# Substitutions in a nanobody designed against an NlpC/P60 family protein

The target was an NlpC/P60 family protein from *Aestuariibius insulae*, possibly a single domain of it.

Target sequence: MWTADYIGWPFAEGGRSRAGIDCLGLYLLLNRERLGSTLPDLACTRAQAVRRRLVDAERAHWQAVDPVRIREGDLILMQAAGHLAHVGYAVDAVWMLHIEDDLGSRMARHGEHPIVSRIEGIYRYAA

Starting nanobody, numbered sequentially along the chain: QVQLQESGGGLVQPGGSLRLSCAASGTISNLYRMGWYRQAPGKERELVASILGSSYIAYAESVEGRFTISRDNVKNTLYLQMNSLKPEDTAMYYCRDNRTFSWGQGTQVTVSS

Binding was never measured; every structure and outcome below is a computer prediction.

## Trial 1: Position 53

The first substitution was glycine 53 to histidine, in the binder's CDR2, where the glycine only grazed the target's Asp66 and Pro67. In the prediction, histidine appeared to impair binding severely, so the starting design remained the baseline. The variant could not be placed reliably on the target, perhaps because there was too little room for a bulky ring.

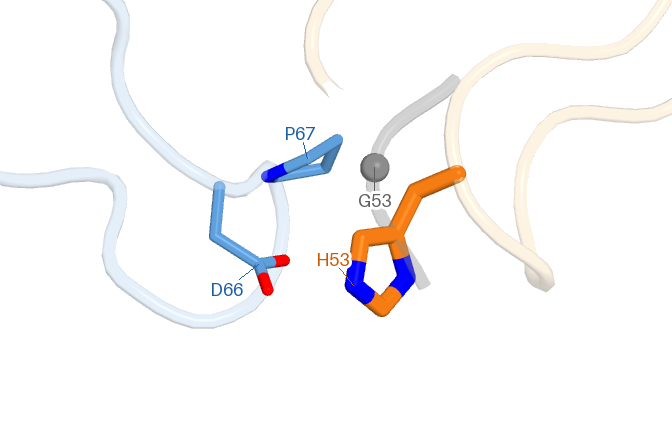
Glycine 53 to histidine is shown beside the target's Asp66 and Pro67, with the old residue in gray, the new in orange and the target's residues in blue. The close-ups each come from a single predicted structure, whose polar contacts are dashed; the text goes by what most predictions agree on, which may be fewer bonds.

## Trial 2: Position 31

In CDR1, leucine 31, which had no consistent contact with the target, was changed to serine. The predicted binding call was a gain, and this variant became the baseline.

The nanobody shifted. Ser31 rested against the target's Ala64 and Val65 and hydrogen-bonded to its Asp66 backbone. The binder's Asn30 also engaged Asp66, while its Tyr32 let go of the target's Val65 and Gly121. A small polar side chain probably let the loop settle against exposed backbone, where leucine could offer no side-chain hydrogen bond.

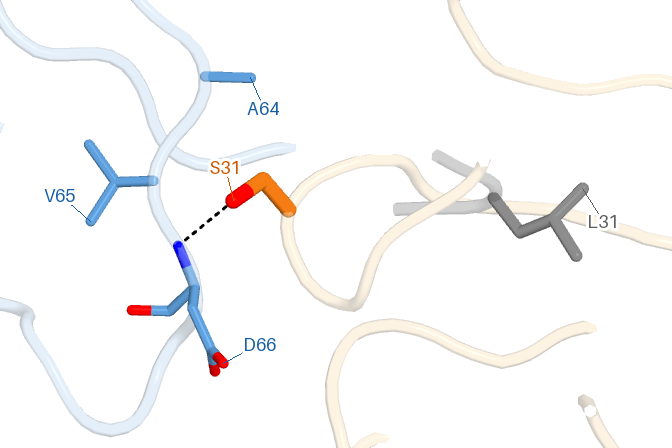
Leucine 31 to serine is shown with the target's Ala64, Val65 and Asp66, the old binder overlaid on the new pose.

## Trial 3: Position 30

Next came asparagine 30 to serine in CDR1. The asparagine lay against the target's Asp66 and hydrogen-bonded to it. Predicted affinity fell, and the baseline stood.

Ser30 kept a hydrogen bond but not the packing, and the binder's Arg33 and Leu52 lost packing with the target's Glu120 and Ile122, respectively. The hydrogen bond alone seemed insufficient to replace asparagine's fit.

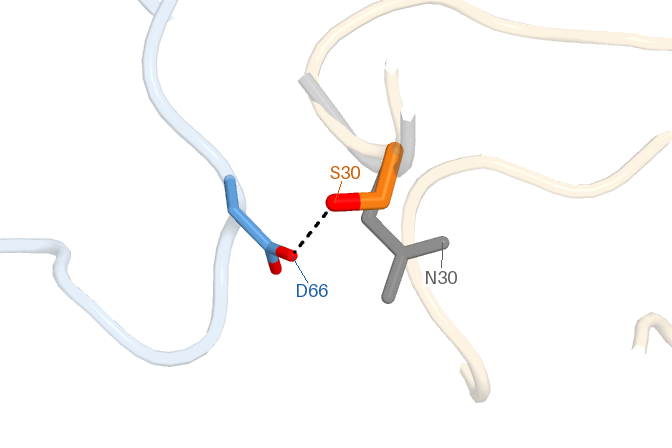
Asparagine 30 to serine is shown beside the target's Asp66.

## Trial 4: Positions 33 and 52

This trial paired arginine 33 to lysine in CDR1 with leucine 52 to phenylalanine in CDR2. The arginine formed a salt bridge with the target's Glu120, and the leucine touched its Pro67 and Ile122. Computed binding went up, and both substitutions were carried forward.

Phe52 extended its reach to the target's Ile119 and Gly121. Lys33 lay along Ile119 and Glu120 and hydrogen-bonded to the Ile119 backbone, without the salt bridge. The binder's Asn30 lost its hydrogen bond. Fuller coverage of this largely nonpolar patch may have helped, but the trial could not divide the credit.

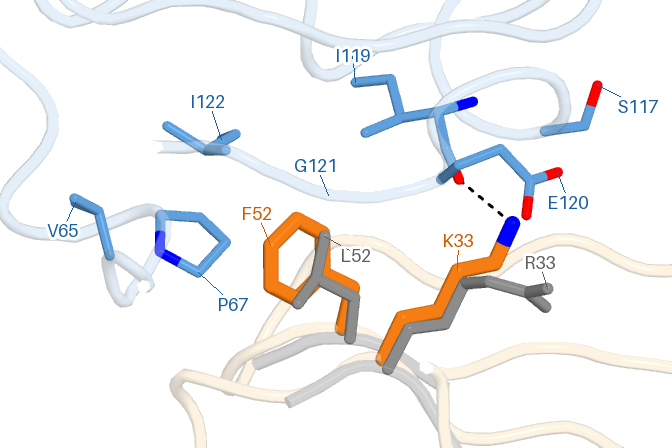
Arginine 33 to lysine and leucine 52 to phenylalanine are shown among target residues including Pro67, Ile119, Glu120 and Ile122.

## Trial 5: Positions 58 and 99

Alanine 58 to proline in CDR2 was combined with arginine 99 to valine in CDR3. The alanine touched the target's Ser117, and the arginine its Val55. The variant was expected to bind far less tightly than the baseline and was dropped.

Pro58 still met Ser117, but Val99 only brushed the target's Val55 and Arg59. The backbone of the binder's Asn98 and Thr100 lost its hydrogen bonds to the target's Arg51. Either valine's short reach or proline's rigidity could have been responsible.

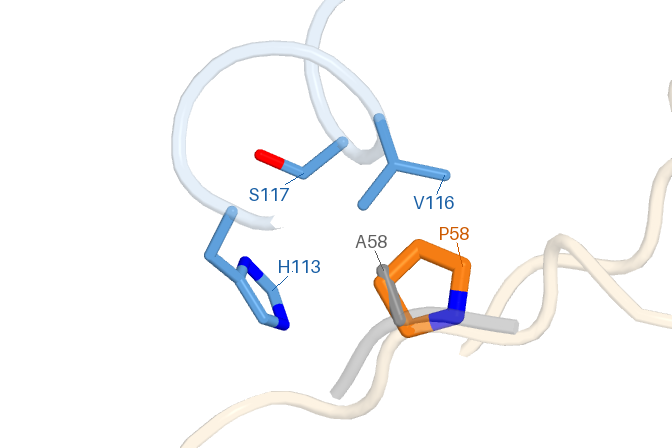
Alanine 58 to proline is shown with the target's His113, Val116 and Ser117.

## Trial 6: Positions 96 and 98

Two CDR3 substitutions followed, arginine 96 to lysine and asparagine 98 to glycine. The arginine sat near the target's like-charged Arg51. The asparagine hydrogen-bonded to the target's Glu120 backbone and, through its own backbone, to Arg51. The pair appeared to improve predicted binding and joined the baseline.

Lys96 remained near Arg51, and Gly98 kept only the backbone bond to that residue. The binder's Lys33 gained a salt bridge with Glu120. Trimming the loop's side chains may have made room for this pairing, though neither substitution was tested alone.

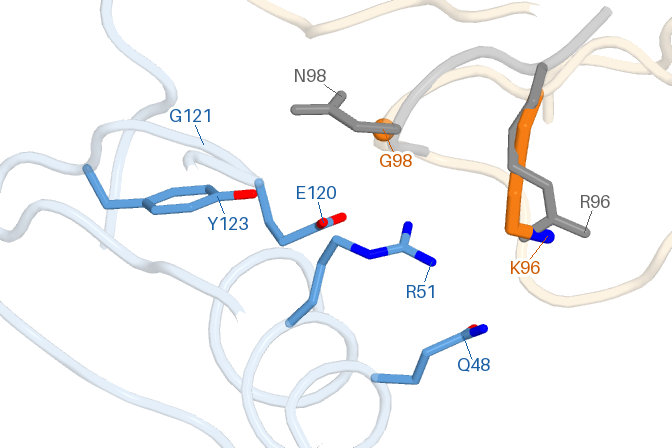
Arginine 96 to lysine and asparagine 98 to glycine are shown with target residues including Arg51 and Glu120.

## Trial 7: Positions 30 and 53

Asparagine 30 to threonine was tried with glycine 53 to alanine. The asparagine rested against the target's Asp66, and the glycine lightly touched Asp66 and Pro67. The computed call was a large loss, and neither was kept.

Thr30 hydrogen-bonded to Asp66 and Ala53 pressed against Pro67, but the binder's Lys33 lost its salt bridge. The new contacts may have come at the expense of the overall fit, with either substitution a possible cause.

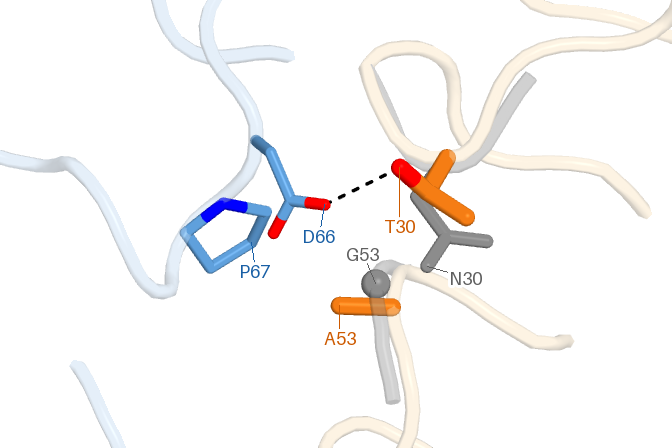
Asparagine 30 to threonine and glycine 53 to alanine are shown beside the target's Asp66 and Pro67.

## Trial 8: Positions 32 and 56

The substitutions were tyrosine 32 to lysine in CDR1 and tyrosine 56 to leucine in CDR2. Tyr32 touched the target's Ala64. Tyr56 lay among the target's Pro67, His110, Gly111, Val116 and Ile119, hydrogen-bonding to His110. Modelled affinity dropped steeply, leaving the baseline in place.

No dependable binding position emerged. Leucine lacks the broad ring and hydroxyl that probably suited Tyr56 to its site, but the new charge at position 32 could also have contributed.

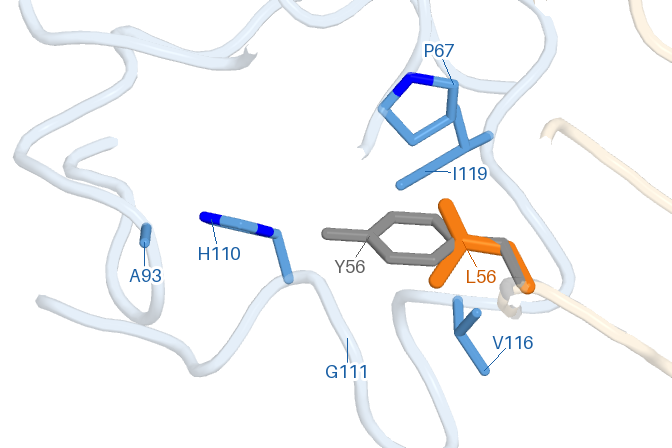
Tyrosine 56 to leucine is shown among target residues including Pro67, His110, Val116 and Ile119.

## Trial 9: Positions 33 and 100

Lysine 33 to proline came with threonine 100 to aspartate in CDR3. The lysine bonded to the target's Glu120 and Ile119 backbone, while the threonine's backbone bonded to the target's Arg51. Predicted binding went down sharply, and the pair was discarded.

Pro33 touched the target's Glu120 and Gly121 but could supply neither charge nor a hydrogen bond. Asp100 made no lasting contact, and the binder's Ser31 lost its hold on the target's Val65 and Asp66. Losing polar links in both loops probably explained the result.

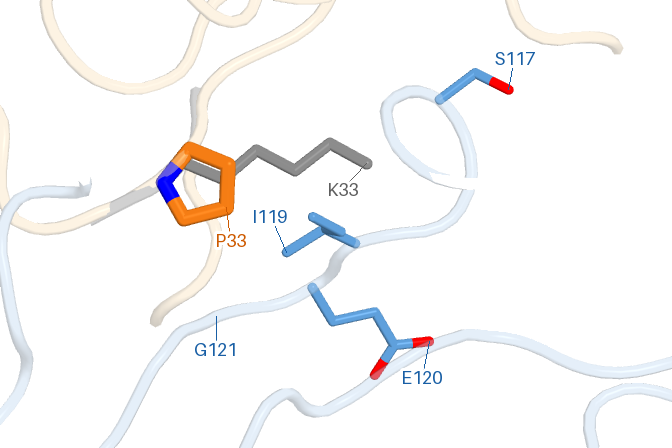
Lysine 33 to proline is shown with the target's Ser117, Ile119, Glu120 and Gly121.

## Trial 10: Position 53

Glycine 53, at the edge of the target's Asp66 and Pro67, was changed to asparagine. The variant was expected to bind less tightly than the baseline, so glycine stayed.

Asn53 hydrogen-bonded to Asp66, but the neighbouring binder residue Phe52 parted from the target's Ile122. As with histidine and alanine, adding a side chain here may have disturbed how CDR2 sat.

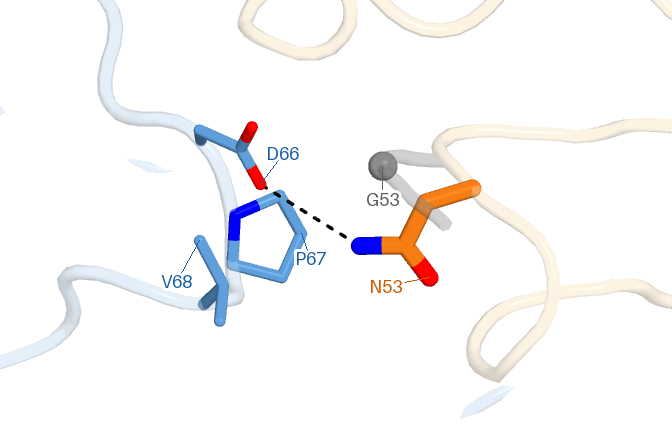
Glycine 53 to asparagine is shown with the target's Asp66, Pro67 and Val68.

## Trial 11: Position 32

Tyrosine 32 to phenylalanine removed the hydroxyl from a ring that lay against the target's Ala64. It appeared to have essentially no effect on predicted binding, and the baseline kept tyrosine.

Phe32 still touched Ala64, and the backbone of the binder's Phe101 gained a hydrogen bond to the target's Gln48. The hydroxyl therefore seemed dispensable.

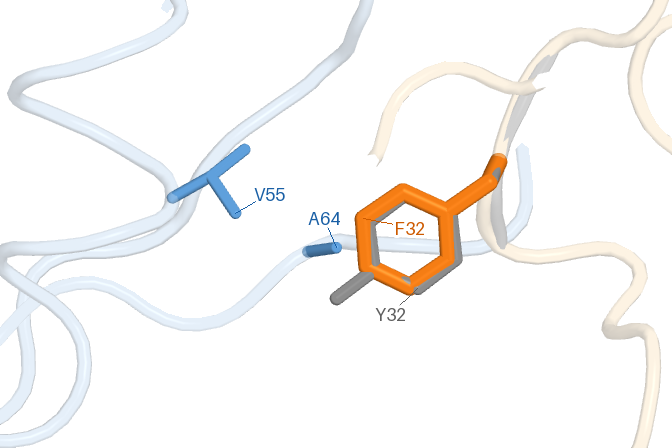
Tyrosine 32 to phenylalanine is shown with the target's Val55 and Ala64.

## Trial 12: Positions 52 and 101

Phenylalanine 52 to valine was joined by phenylalanine 101 to aspartate in CDR3. Phe52 covered the target's Pro67, Ile119, Gly121 and Ile122, and Phe101 lay against its helical Arg51, Arg52 and Val55. The predicted call was a heavy loss, and both phenylalanines stayed.

Val52 reached only Pro67. Asp101 formed salt bridges with both arginines, but the binder's Thr100 lost its bond to Arg51. The binder's Tyr32 and Tyr56 picked up the target's Val55 and Ile122, respectively. These additions apparently could not replace the aromatic packing, perhaps partly because exposed salt bridges compete with water.

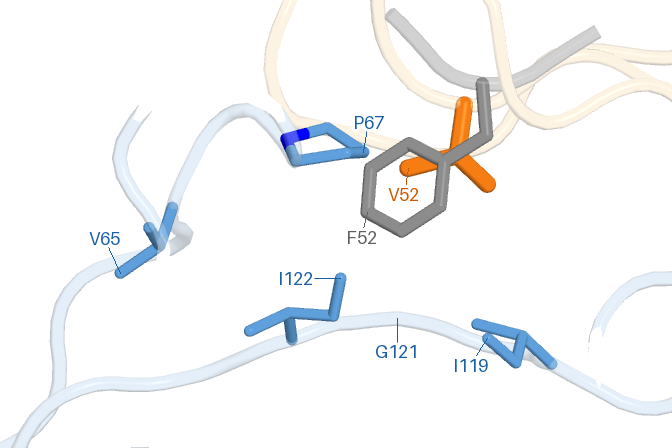
Phenylalanine 52 to valine is shown with target residues including Pro67, Ile119, Gly121 and Ile122.

## Trial 13: Position 33

Lysine 33 to arginine restored the starting residue. The lysine had a salt bridge to the target's Glu120 and a hydrogen bond to its Ile119 backbone. Computed affinity declined, and lysine was retained.

Arg33 made the same contacts, so they did not explain the preference. Charge alone was apparently not enough.

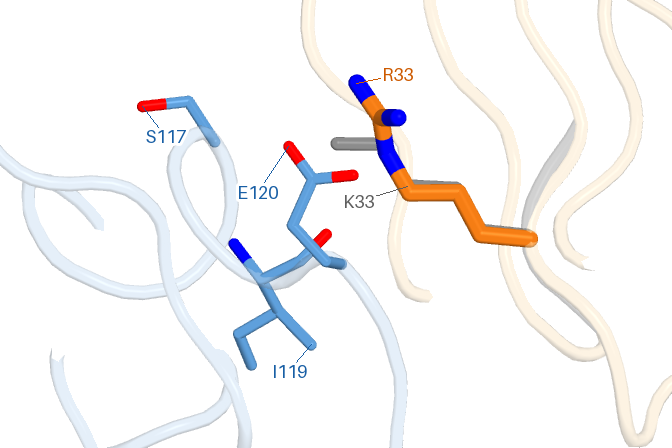
Lysine 33 to arginine is shown with the target's Ser117, Ile119 and Glu120.

## Trial 14: Position 101

Phenylalanine 101 to valine replaced the ring lying against the target's Arg51, Arg52 and Val55. Modelled binding went down, and the baseline was unchanged.

Val101 had no stable contact. The binder's Thr100 lost its bond to Arg51, although its Lys33 gained one to the target's Ser117 backbone. Valine was hydrophobic but probably too short to reach the helix.

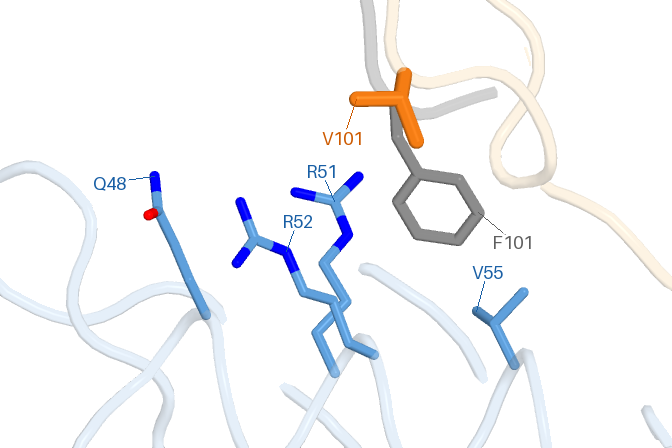
Phenylalanine 101 to valine is shown with the target's Gln48, Arg51, Arg52 and Val55.

## Trial 15: Positions 33 and 52

This trial combined lysine 33 to asparagine with phenylalanine 52 to isoleucine. The lysine engaged the target's Ile119 and Glu120, while the phenylalanine spanned its Pro67, Ile119, Gly121 and Ile122. The variant was expected to bind much less tightly and was set aside.

The nanobody moved. Asn33 only skimmed Gly121, Ile52 kept just Pro67 and Ile119, and the binder's Gly98 and Thr100 lost their bonds to the target's Arg51. Shrinking both side chains and removing the charge probably loosened the whole interface.

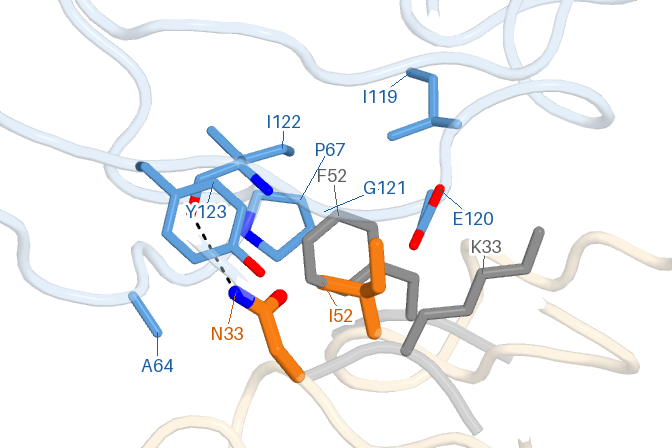
Lysine 33 to asparagine and phenylalanine 52 to isoleucine are shown among target residues including Pro67, Ile119, Glu120 and Ile122.

## Trial 16: Position 97

Aspartate 97 to glutamine altered a CDR3 residue in only marginal contact with the target's Arg51. It appeared to impair predicted binding and was not adopted.

Gln97 was just as peripheral, so the contacts offered no explanation. The aspartate may have offset nearby positive charge or helped shape the loop.

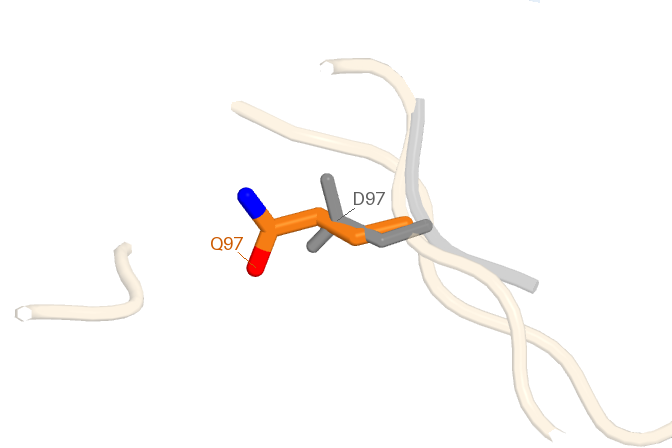
Aspartate 97 to glutamine is shown, with no target residue near enough to be drawn.

## Trial 17: Position 53

Glycine 53, still only grazing the target's Asp66 and Pro67, was changed to aspartate. The computed call was a large loss, so glycine remained.

Asp53 placed a negative charge beside Asp66, and the binder's Phe52 again lost the target's Ile122. Repulsion probably added to the cost of having any side chain here.

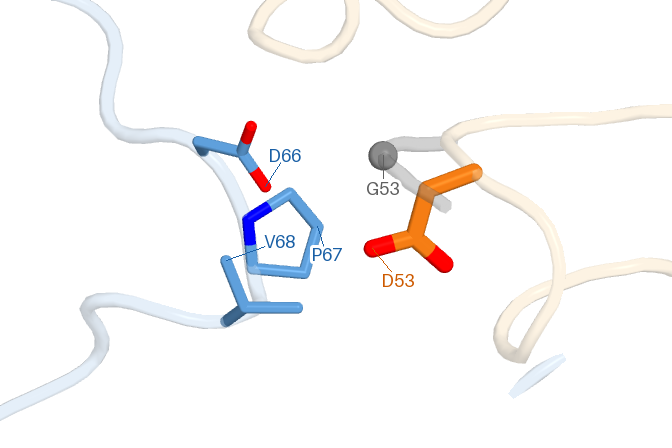
Glycine 53 to aspartate is shown with the target's Asp66, Pro67 and Val68.

## Trial 18: Position 101

Phenylalanine 101 to histidine put a smaller, more polar ring where phenylalanine met the target's Arg51, Arg52 and Val55. Predicted affinity fell, and the baseline held.

His101 made only glancing contact with Arg51 and Val55. The binder's Gly98 and Thr100 lost their bonds to Arg51, while its Lys33 gained one to the target's Ser117 backbone. Together with the valine result, this suggested that the helix needed a side chain both large and nonpolar.

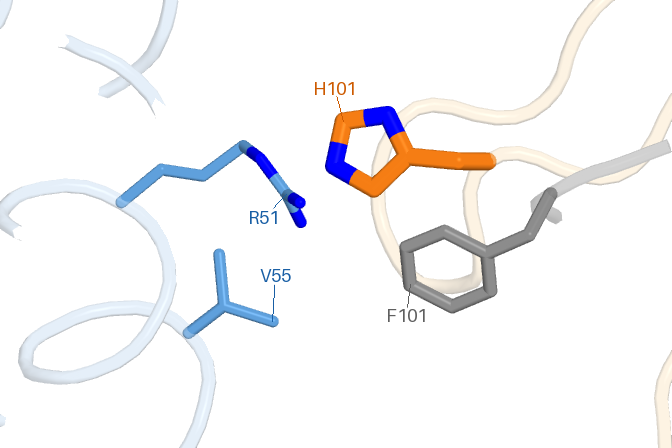
Phenylalanine 101 to histidine is shown with the target's Arg51 and Val55, the old binder overlaid on the new pose.

## What the predictions favor against this target

The best design came from trial 6 and carried leucine 31 to serine, arginine 33 to lysine, leucine 52 to phenylalanine, arginine 96 to lysine and asparagine 98 to glycine. It was predicted to bind far better than the start, with a confidently modelled interface.

Final sequence: QVQLQESGGGLVQPGGSLRLSCAASGTISNSYKMGWYRQAPGKERELVASIFGSSYIAYAESVEGRFTISRDNVKNTLYLQMNSLKPEDTAMYYCKDGRTFSWGQGTQVTVSS

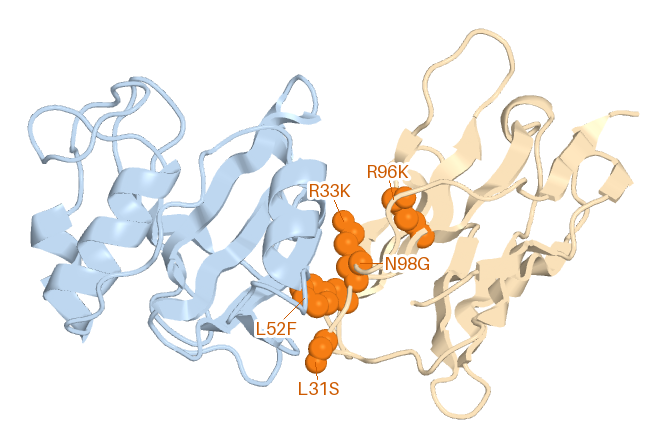
The whole final complex is shown with the target in pale blue, the binder in pale orange and the side chains that differ from the start as orange spheres.

The predictions favored large aromatic side chains at the main packing sites: the binder's Phe52 across the target's Pro67, Ile119, Gly121 and Ile122, its Tyr56 by His110 and Val116, and its Phe101 against the helix bearing Arg51. The evidence for positions 52 and 56 came only from paired substitutions.

In CDR1, they favored Asn30 and a small polar Ser31 along the target's Ala64 to Asp66, either tyrosine or phenylalanine at position 32, and lysine at position 33 facing the target's Glu120. In CDR3, they favored Lys96 and Gly98 as a pair, an acidic residue at position 97, and a backbone able to hydrogen-bond to the target's Arg51.

They disfavored every side chain tried at binder position 53, especially a bulky or acidic one, as well as smaller replacements for the aromatic residues. New hydrogen bonds and salt bridges did not rescue variants that gave up close packing.